Researcher: An arginine stands out at this site, on a helix among mostly nonpolar neighbours. The target is an SDR family NAD(P)-dependent oxidoreductase from Pseudomonadota, possibly just one domain, and the binder is a 64-residue minibinder.

Target: MNSNHSSLAEQHAVVTGGGSGIGAAIAEALLRVGARVTLMGRNAERLEMQREKCHTLGDVASITVDVTQEESVAKAFSKAGAVDILINNAGQAQAAPFTHTDMTLWQRMLDVNLTGVFLGTRAVLPGMLERKNGRIVNVASTAGQIGYAYVAAYCAAKHGVIGLTRSLALEVATKGITVNAVCPGYTET

Starting binder: VRYIRYYKDKNGKVKKEEKEVEDDDDDEDIVVAAVVLFLFFNDDDDDEDAEEVIRRLRRRLRSR

Predicted starting complex, target first:
């Protein structure tokens, strides 16, 4: 397998939440195997710091995006161009007792962790279908498979990501596109 | 770290694999290795078990 052209040359990857943490690590790995990478996220300064850190590894760019906003997502992905690999990694957890989880917290967890996955995926999928080539990886959480106290909205959103992954994977499996999830362990802040 | 992987077998049938990769202390390396696996090994391949490939890739990342 390693003698078989282990390279993503001429592939374009987008990593949401790519300015820090797991997203940054994924972006670096993709650059090392030859992909062109676009880092996306809300914090332009953090994105630029990560881009500068890893520009010697390969072709990297940064584009700001709010994954919860349909227009922001449309603009960002239009600027990025064709996408072969989408890593949906943007997310956040916010804890509260259930009796203190107001609609604002509830909706924010759904918007960032679930709707953002939907919007990013919707932005790239038509092109992937046309080219019959695409790889979508959703960075979920063990909170998408089991429960943790004090993060009910986050757990609901992450369970939704797993459901989305299962459904879309089956829908596009015969069309040259894969949709997969990885579930790192959840740790409280 | 757990993963959910969809791939095609030799007959073109879609298969699903859901497994836990036992970690020691660094979820980040395992996540990165799993992502790399998903991008390169999206079809059933008789010569490699996906979990074993992830463990091998993780070892490479630890040396850095």
């Amino acid at each position: 397998m390693n003698s078989n052209h282990s390279s993503l040359a001429e592939q374009h990857a987008v990593v949401t939440g790519g300015g820090s943490g797991i997203g940054a690590a994924i972006a670096e790995a993709l650059l090392r195997v030859g992909a062109r990478v676009t880092l996306m996220g809300r914090n332009a300064e953090r994105l630029e710091m990560q881009r500068e850190k890893c520009h010697t590894l390969g072709d990297v760019a940064s584009i700001t995006v709010d994954v919860t906003q349909e227009e922001s997502v449309a603009k960002a992905f239009s600027k990025a161009g064709a996408v072969d690999i989408l890593i949906n990694n943007a997310g956040q957890a916010q804890a509260a007792p259930f009796t203190h989880t107001d609609m604002t917290l509830w909706q924010r967890m759904l918007d960032v962790n679930l709707t953002g996955v939907f919007l990013g995926t919707r932005a790239v999928l038509p092109g992937m279908l046309e080219r019959k080539n695409g790889r979508i990886v959703n960075v979920a959480s063990t909170a998408g498979q089991i429960g943790y106290a004090y993060v009910a909205a986050y757990c609901a959103a992450k369970h939704g990501v797993i459901g989305l992954t299962r459904s879309l994977a089956l829908e596009v499996a015969t069309k040259g596109i894969t949709v997969n999830a990885v579930c790192p362990g959840y740790t409280e802040t | 770290v757990r993963y959910i992987r969809y791939y095609k077998d030799k007959n073109g049938k879609v298969k699903k694999e859901e497994k836990e990769v036992e970690d020691d202390d660094d979820d980040e390396d395992i996540v990165v290795a799993a992502v790399v696996l998903f991008l390169f090994f999206n079809d059933d391949d008789d010569d490699e078990d996906a979990e074993e490939v992830i463990r091998r890739l993780r070892r490479r990342l630890r040396s850095r």

Modeller: That is the target's R166, which forms a salt bridge with binder E18 and lies against binder Y6. The binder's first strand pairs with the target's backbone at A181 and C183, while its first helix covers a nonpolar surface alongside. All structures and binding effects here are computed, not measured.

Researcher: What happens with Y to D at position 6, E to G at position 28 and N to Y at position 42?

Modeller: The mutant is a poorer predicted binder, with no reliable pose. Y6 normally rests on the target's R166, A169 and L170, E28 on its A25, and N42 on its R135 and T178. Losing the ring or putting flexible glycine in a helix could each hurt. The start remains the incumbent.

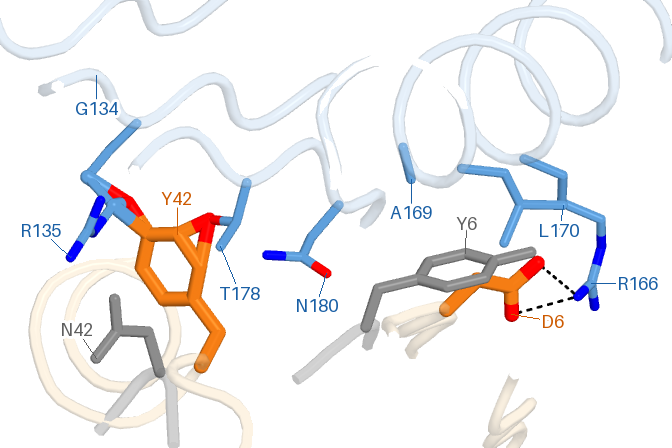
Y to D at position 6 and N to Y at position 42 near target R166, L170 and R135, with old side chains gray, new ones orange and target residues blue. Throughout, dashed lines are the polar contacts of just the one model drawn; the text follows the consensus of the predictions, so the two can differ.

Researcher: And I to V at position 4 with V to F at position 14?

Modeller: Again a poorer predicted binder, and its placement is uncertain. In the incumbent, I4 touches the target's I162 from the paired strand, and V14 touches its A173. Valine may fall short or phenylalanine may crowd, but without a pose that is conjecture.

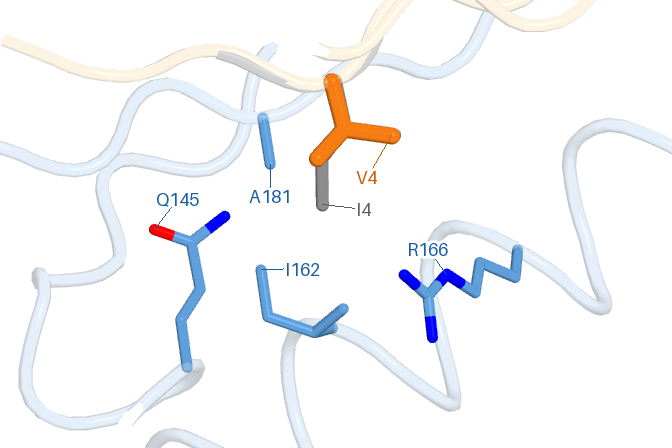
I to V at position 4, with target Q145, I162, R166 and A181.

Researcher: What about V to P at position 14 and F to I at position 38?

Modeller: They make a poorer predicted binder, also without a trustworthy pose. Proline removes a backbone NH from the second strand, and isoleucine replaces a ring lying on the target's V137, N180 and A181. Either could be responsible.

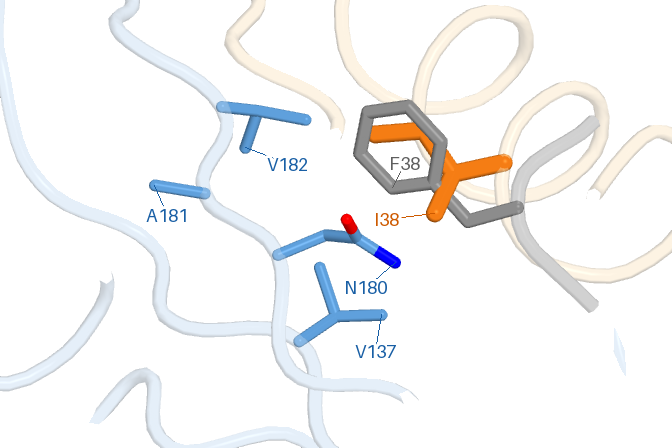
F to I at position 38, with target V137, N180 and A181.

Researcher: Take R to Y at position 2, F to L at position 40 and F to Y at position 41.

Modeller: This is a better predicted binder and becomes the incumbent. Y2 gives up arginine's hydrogen bond to the target's Q145 but lies against both Q145 and C183, keeping the backbone pairing. L40 trades the target's V33 for H5, and Y41 also reaches H5, where F41 had no lasting contact. Binder R60 gains a hydrogen bond to the target's S6 backbone. A closer fit to that N-terminal loop may help, though the credit is shared.

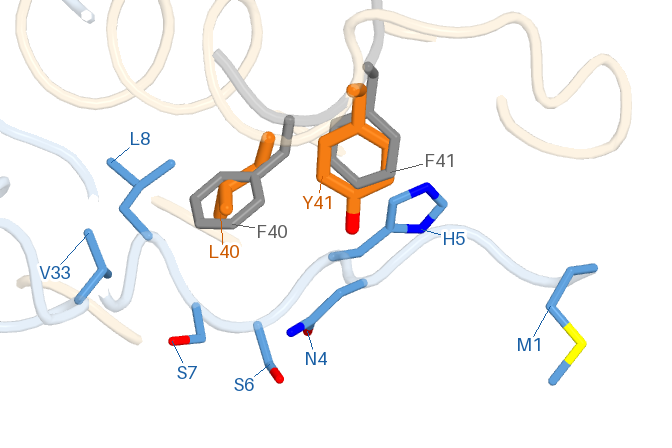
F to L at position 40 and F to Y at position 41, with target H5, S6, L8 and V33.

Researcher: How about V to W at position 14, V to Y at position 31 and F to V at position 38?

Modeller: The result is a poorer predicted binder, in a shifted pose. W14 adds a hydrogen bond to the target's A173 backbone and touches its T178. But Y31 loses the target's V182 and P184, and V38 loses its V137, N180 and A181. Those losses along the binder's helix probably outweigh the gain.

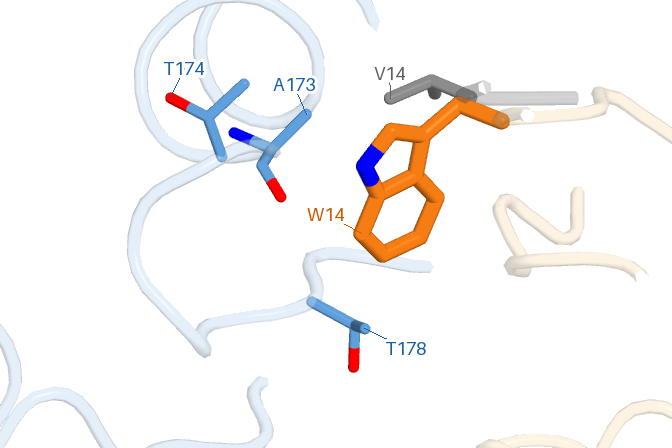
V to W at position 14, with target A173, T174 and T178.

Researcher: Suppose we take Y to F at position 6, K to Y at position 8 and L to Q at position 40.

Modeller: We get a much poorer predicted binder. F6 leaves the target's A169 and L170, and Y8 occupies them, whereas K8 only grazed its A173 and T174. The two rings may compete for one patch. Q40 hydrogen-bonds to the target's S6 backbone but gives up leucine's packing on that loop, and binder Y2 loses its packing too.

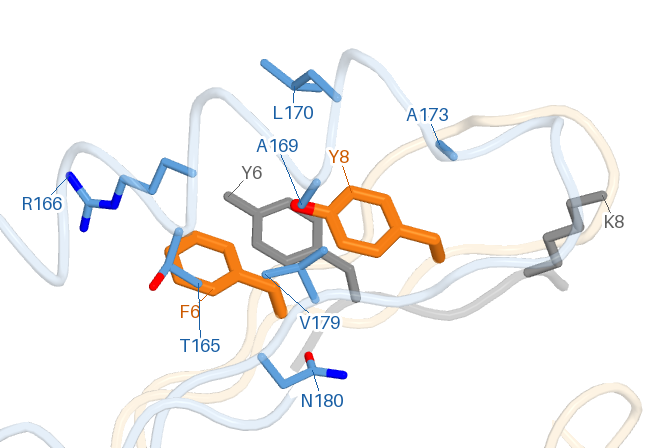
Y to F at position 6 and K to Y at position 8, with target R166, A169, L170 and A173.

Researcher: What of R to K at position 5 and K to R at position 8?

Modeller: It is a comparable predicted binder, so the incumbent stays. Both swaps keep the positive charge. Before and after, position 5 only brushes the target's N180, and position 8 its A173 and T174.

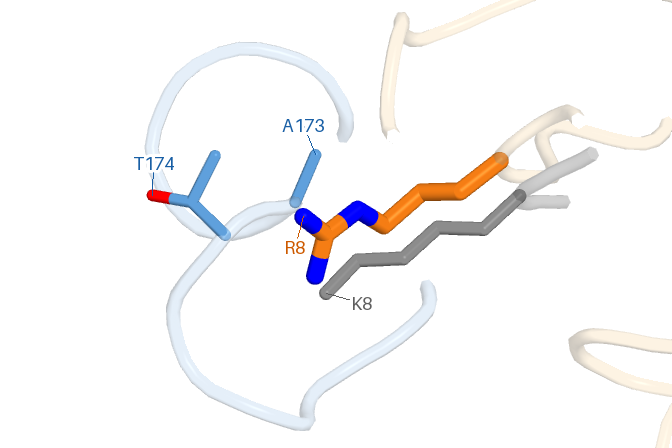
K to R at position 8, with target A173 and T174.

Researcher: And I to F at position 4 with V to I at position 31?

Modeller: That pair yields a poorer predicted binder. F4 spreads beyond the target's I162 and A181 to Q145, R166 and C183, and I31 adds the target's I22. Meanwhile binder Y2 comes off C183, and binder D27 loses a hydrogen bond to the target's G185 backbone. The larger side chains may disturb their neighbours, but the contacts don't settle it.

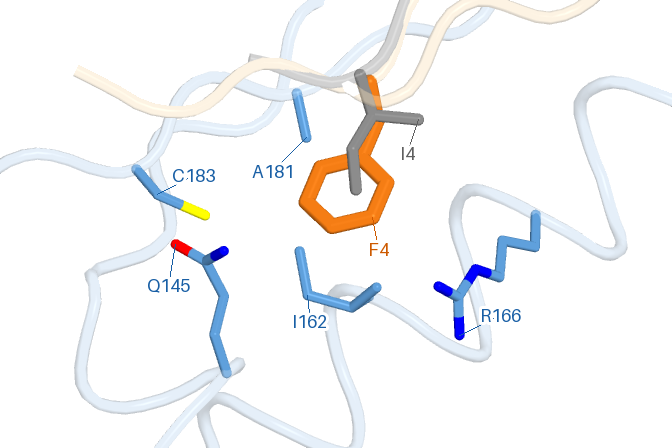
I to F at position 4, with target Q145, I162, R166 and C183.

Researcher: Consider V to L at position 36, F to L at position 38 and R to Q at position 64.

Modeller: A better predicted binder results, and it takes over as incumbent. L36 settles on the target's A29, which valine hardly reached. L38 releases the target's A181 but keeps V137 and N180. Neutral Q64 lies against the target's R32, where arginine had no stable contact and would bring like charge. Leucine, branching farther from the backbone, may suit position 38 better than isoleucine or valine, though none is tested alone.

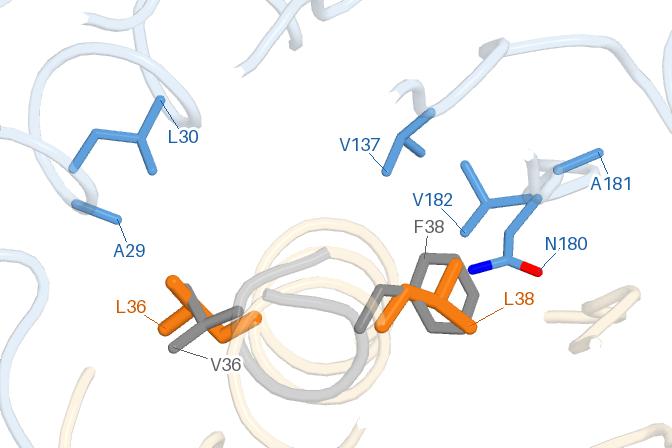
F to L at position 38 and V to L at position 36, with target A29, V137 and N180.

Researcher: What do Y to H at position 2, E to V at position 18 and L to F at position 61 do?

Modeller: Together they give a poorer predicted binder. H2 hydrogen-bonds to the target's Q145 but stops packing on C183, and F61 gains the target's A29, R32 and V33. V18 cannot form the salt bridge with the target's R166, a plausible cost since binder K16 already puts positive charge nearby.

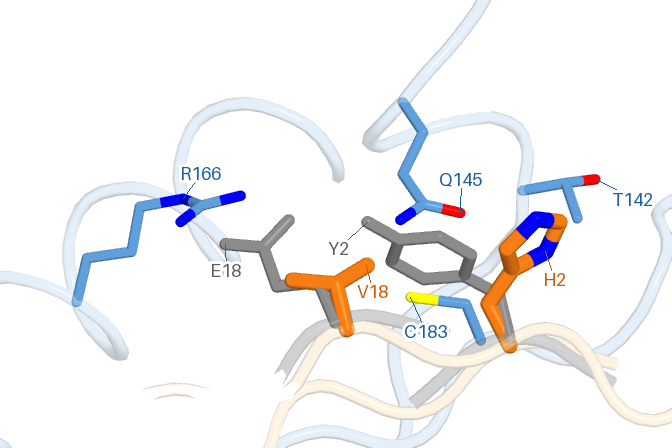
Y to H at position 2 and E to V at position 18, with target Q145, R166 and C183.

Researcher: How do R to Y at position 5, V to E at position 14 and Q to L at position 64 fare?

Modeller: The mutant is a far poorer predicted binder, and the pose moves. Y5 loses a faint contact with the target's N180, while L64 stays on its R32 and adds a hydrogen bond through the backbone. E14 abandons the target's A173, whose methyl group offers a carboxylate little. Binder Y6 also slips off the target's L170, so that whole patch may be loosened.

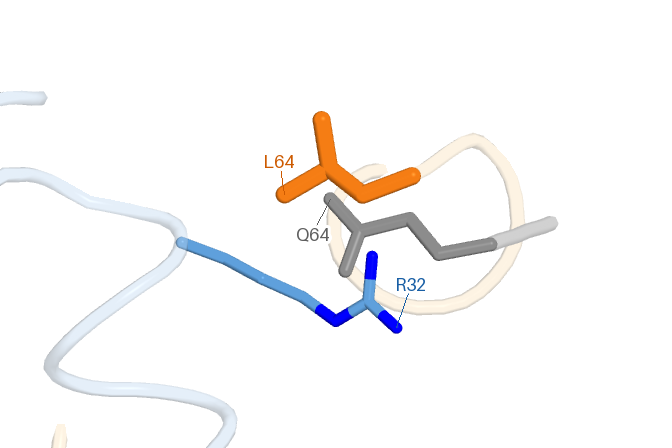
Q to L at position 64, with target R32.

Researcher: Take L to Y at position 36 and Y to R at position 41.

Modeller: Here we have a poorer predicted binder. Y36 leaves the target's A29 for L8 and V33 and hydrogen-bonds to the backbone of H5 and S6, while binder L40 loses the target's L8. R41 drops the target's H5 and sits near its R135, where repulsion may offset the new bonds.

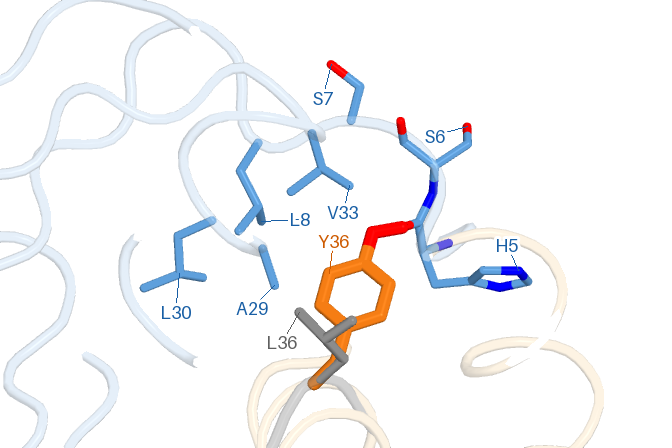
L to Y at position 36, with target H5, S6, L8, A29 and V33.

Researcher: What about E to I at position 28 and L to F at position 39?

Modeller: They produce a much poorer predicted binder. I28 touches the target's I22 and A25, just as glutamate did. F39 keeps the target's I85, I87, R135 and V137 and adds L30, but binder L40 and Y41 both lose the target's H5. The ring may be too bulky there, though the contacts hardly explain so large a drop.

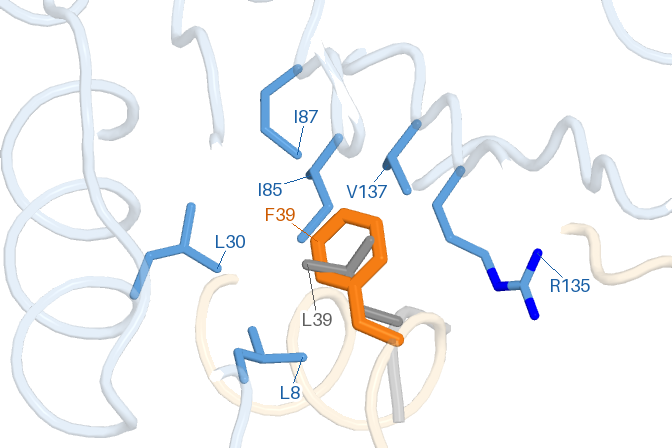
L to F at position 39, with target L30, I85, I87, R135 and V137.

Researcher: And V to I at position 1, Y to R at position 2 and N to H at position 42?

Modeller: It is neither a better nor a poorer predicted binder, although the pose shifts, and the incumbent stands. I1 rests on the target's P184, which valine only skimmed. R2 swaps packing for a hydrogen bond to the target's Q145, and H42 loses asparagine's hydrogen bond to its R135. Tyrosine is evidently not essential at position 2.

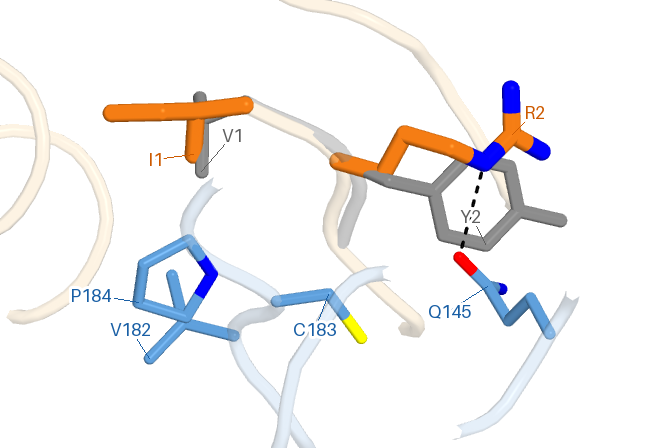
Y to R at position 2 and V to I at position 1, with target Q145, C183 and P184.

Researcher: What comes of K to L at position 8 and L to F at position 37?

Modeller: This makes a better predicted binder, the new incumbent. Binder L8 sits against the target's A173 and T174, which lysine and arginine only grazed, without invading Y6's patch as tyrosine did. Position 37 has no lasting target contact either way. Leucine is thus the likelier cause, though F37 could act indirectly.

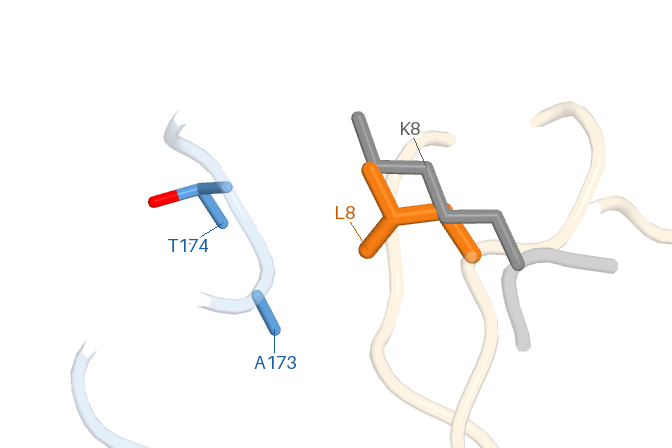
K to L at position 8, with target A173 and T174.

Researcher: How about Y to F at position 3, V to A at position 32 and L to I at position 40?

Modeller: The mutant is an equally good predicted binder, and the incumbent stays. Position 3 remains marginal, and A32 still meets the target's A25 and I26. I40 keeps the target's L8 and exchanges H5 for S6, so either aliphatic shape seems tolerated.

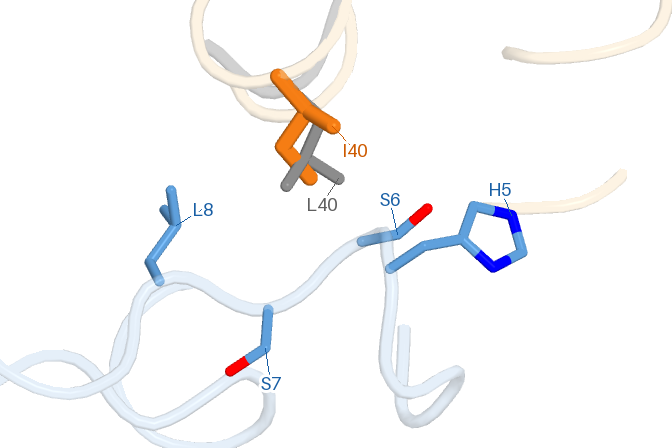
L to I at position 40, with target H5, S6, S7 and L8.

Researcher: Which design is best overall?

Modeller: The incumbent, carrying the mutations to Y2, L8, L36, F37, L38, L40, Y41 and Q64. It is a far better predicted binder than the start, with a confidently modelled interface.

Final binder: VYYIRYYLDKNGKVKKEEKEVEDDDDDEDIVVAAVLFLLLYNDDDDDEDAEEVIRRLRRRLRSQ

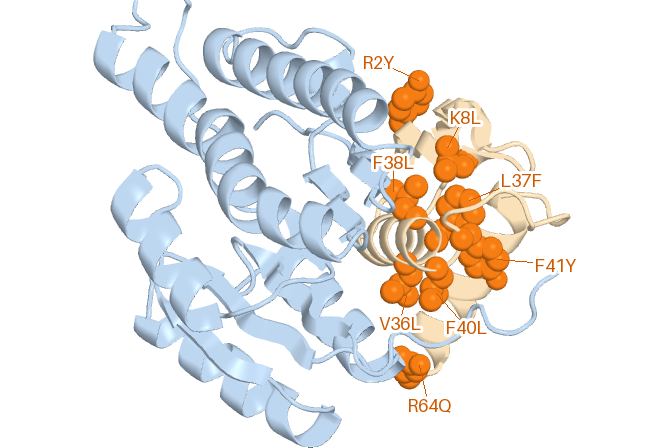
The final complex, target pale blue and binder pale orange, with side chains that differ from the start as orange spheres.

Researcher: So what does this target want from a binder?

Modeller: Most mutations come in groups, so these are inferences. The predictions favor a strand paired with the target's backbone through binder positions 2, 4 and 6, with tyrosine or arginine at 2, isoleucine at 4 and tyrosine at 6. They favor binder L8 and V14 on the target's A173, and E18 opposite its R166.

Along the helix, they favor valine at 31 and 35, a small side chain at 32, leucine at 36, 38 and 39, and leucine or isoleucine at 40. Binder Y41 meets the target's H5, and neutral Q64 suits its R32.

They disfavor rings at binder positions 4, 8, 31, 36 and 39, glutamine at 40, positive charge near the target's R135, and every replacement tried for V14. Extra contacts or hydrogen bonds often accompany poorer predicted binding when existing packing is lost.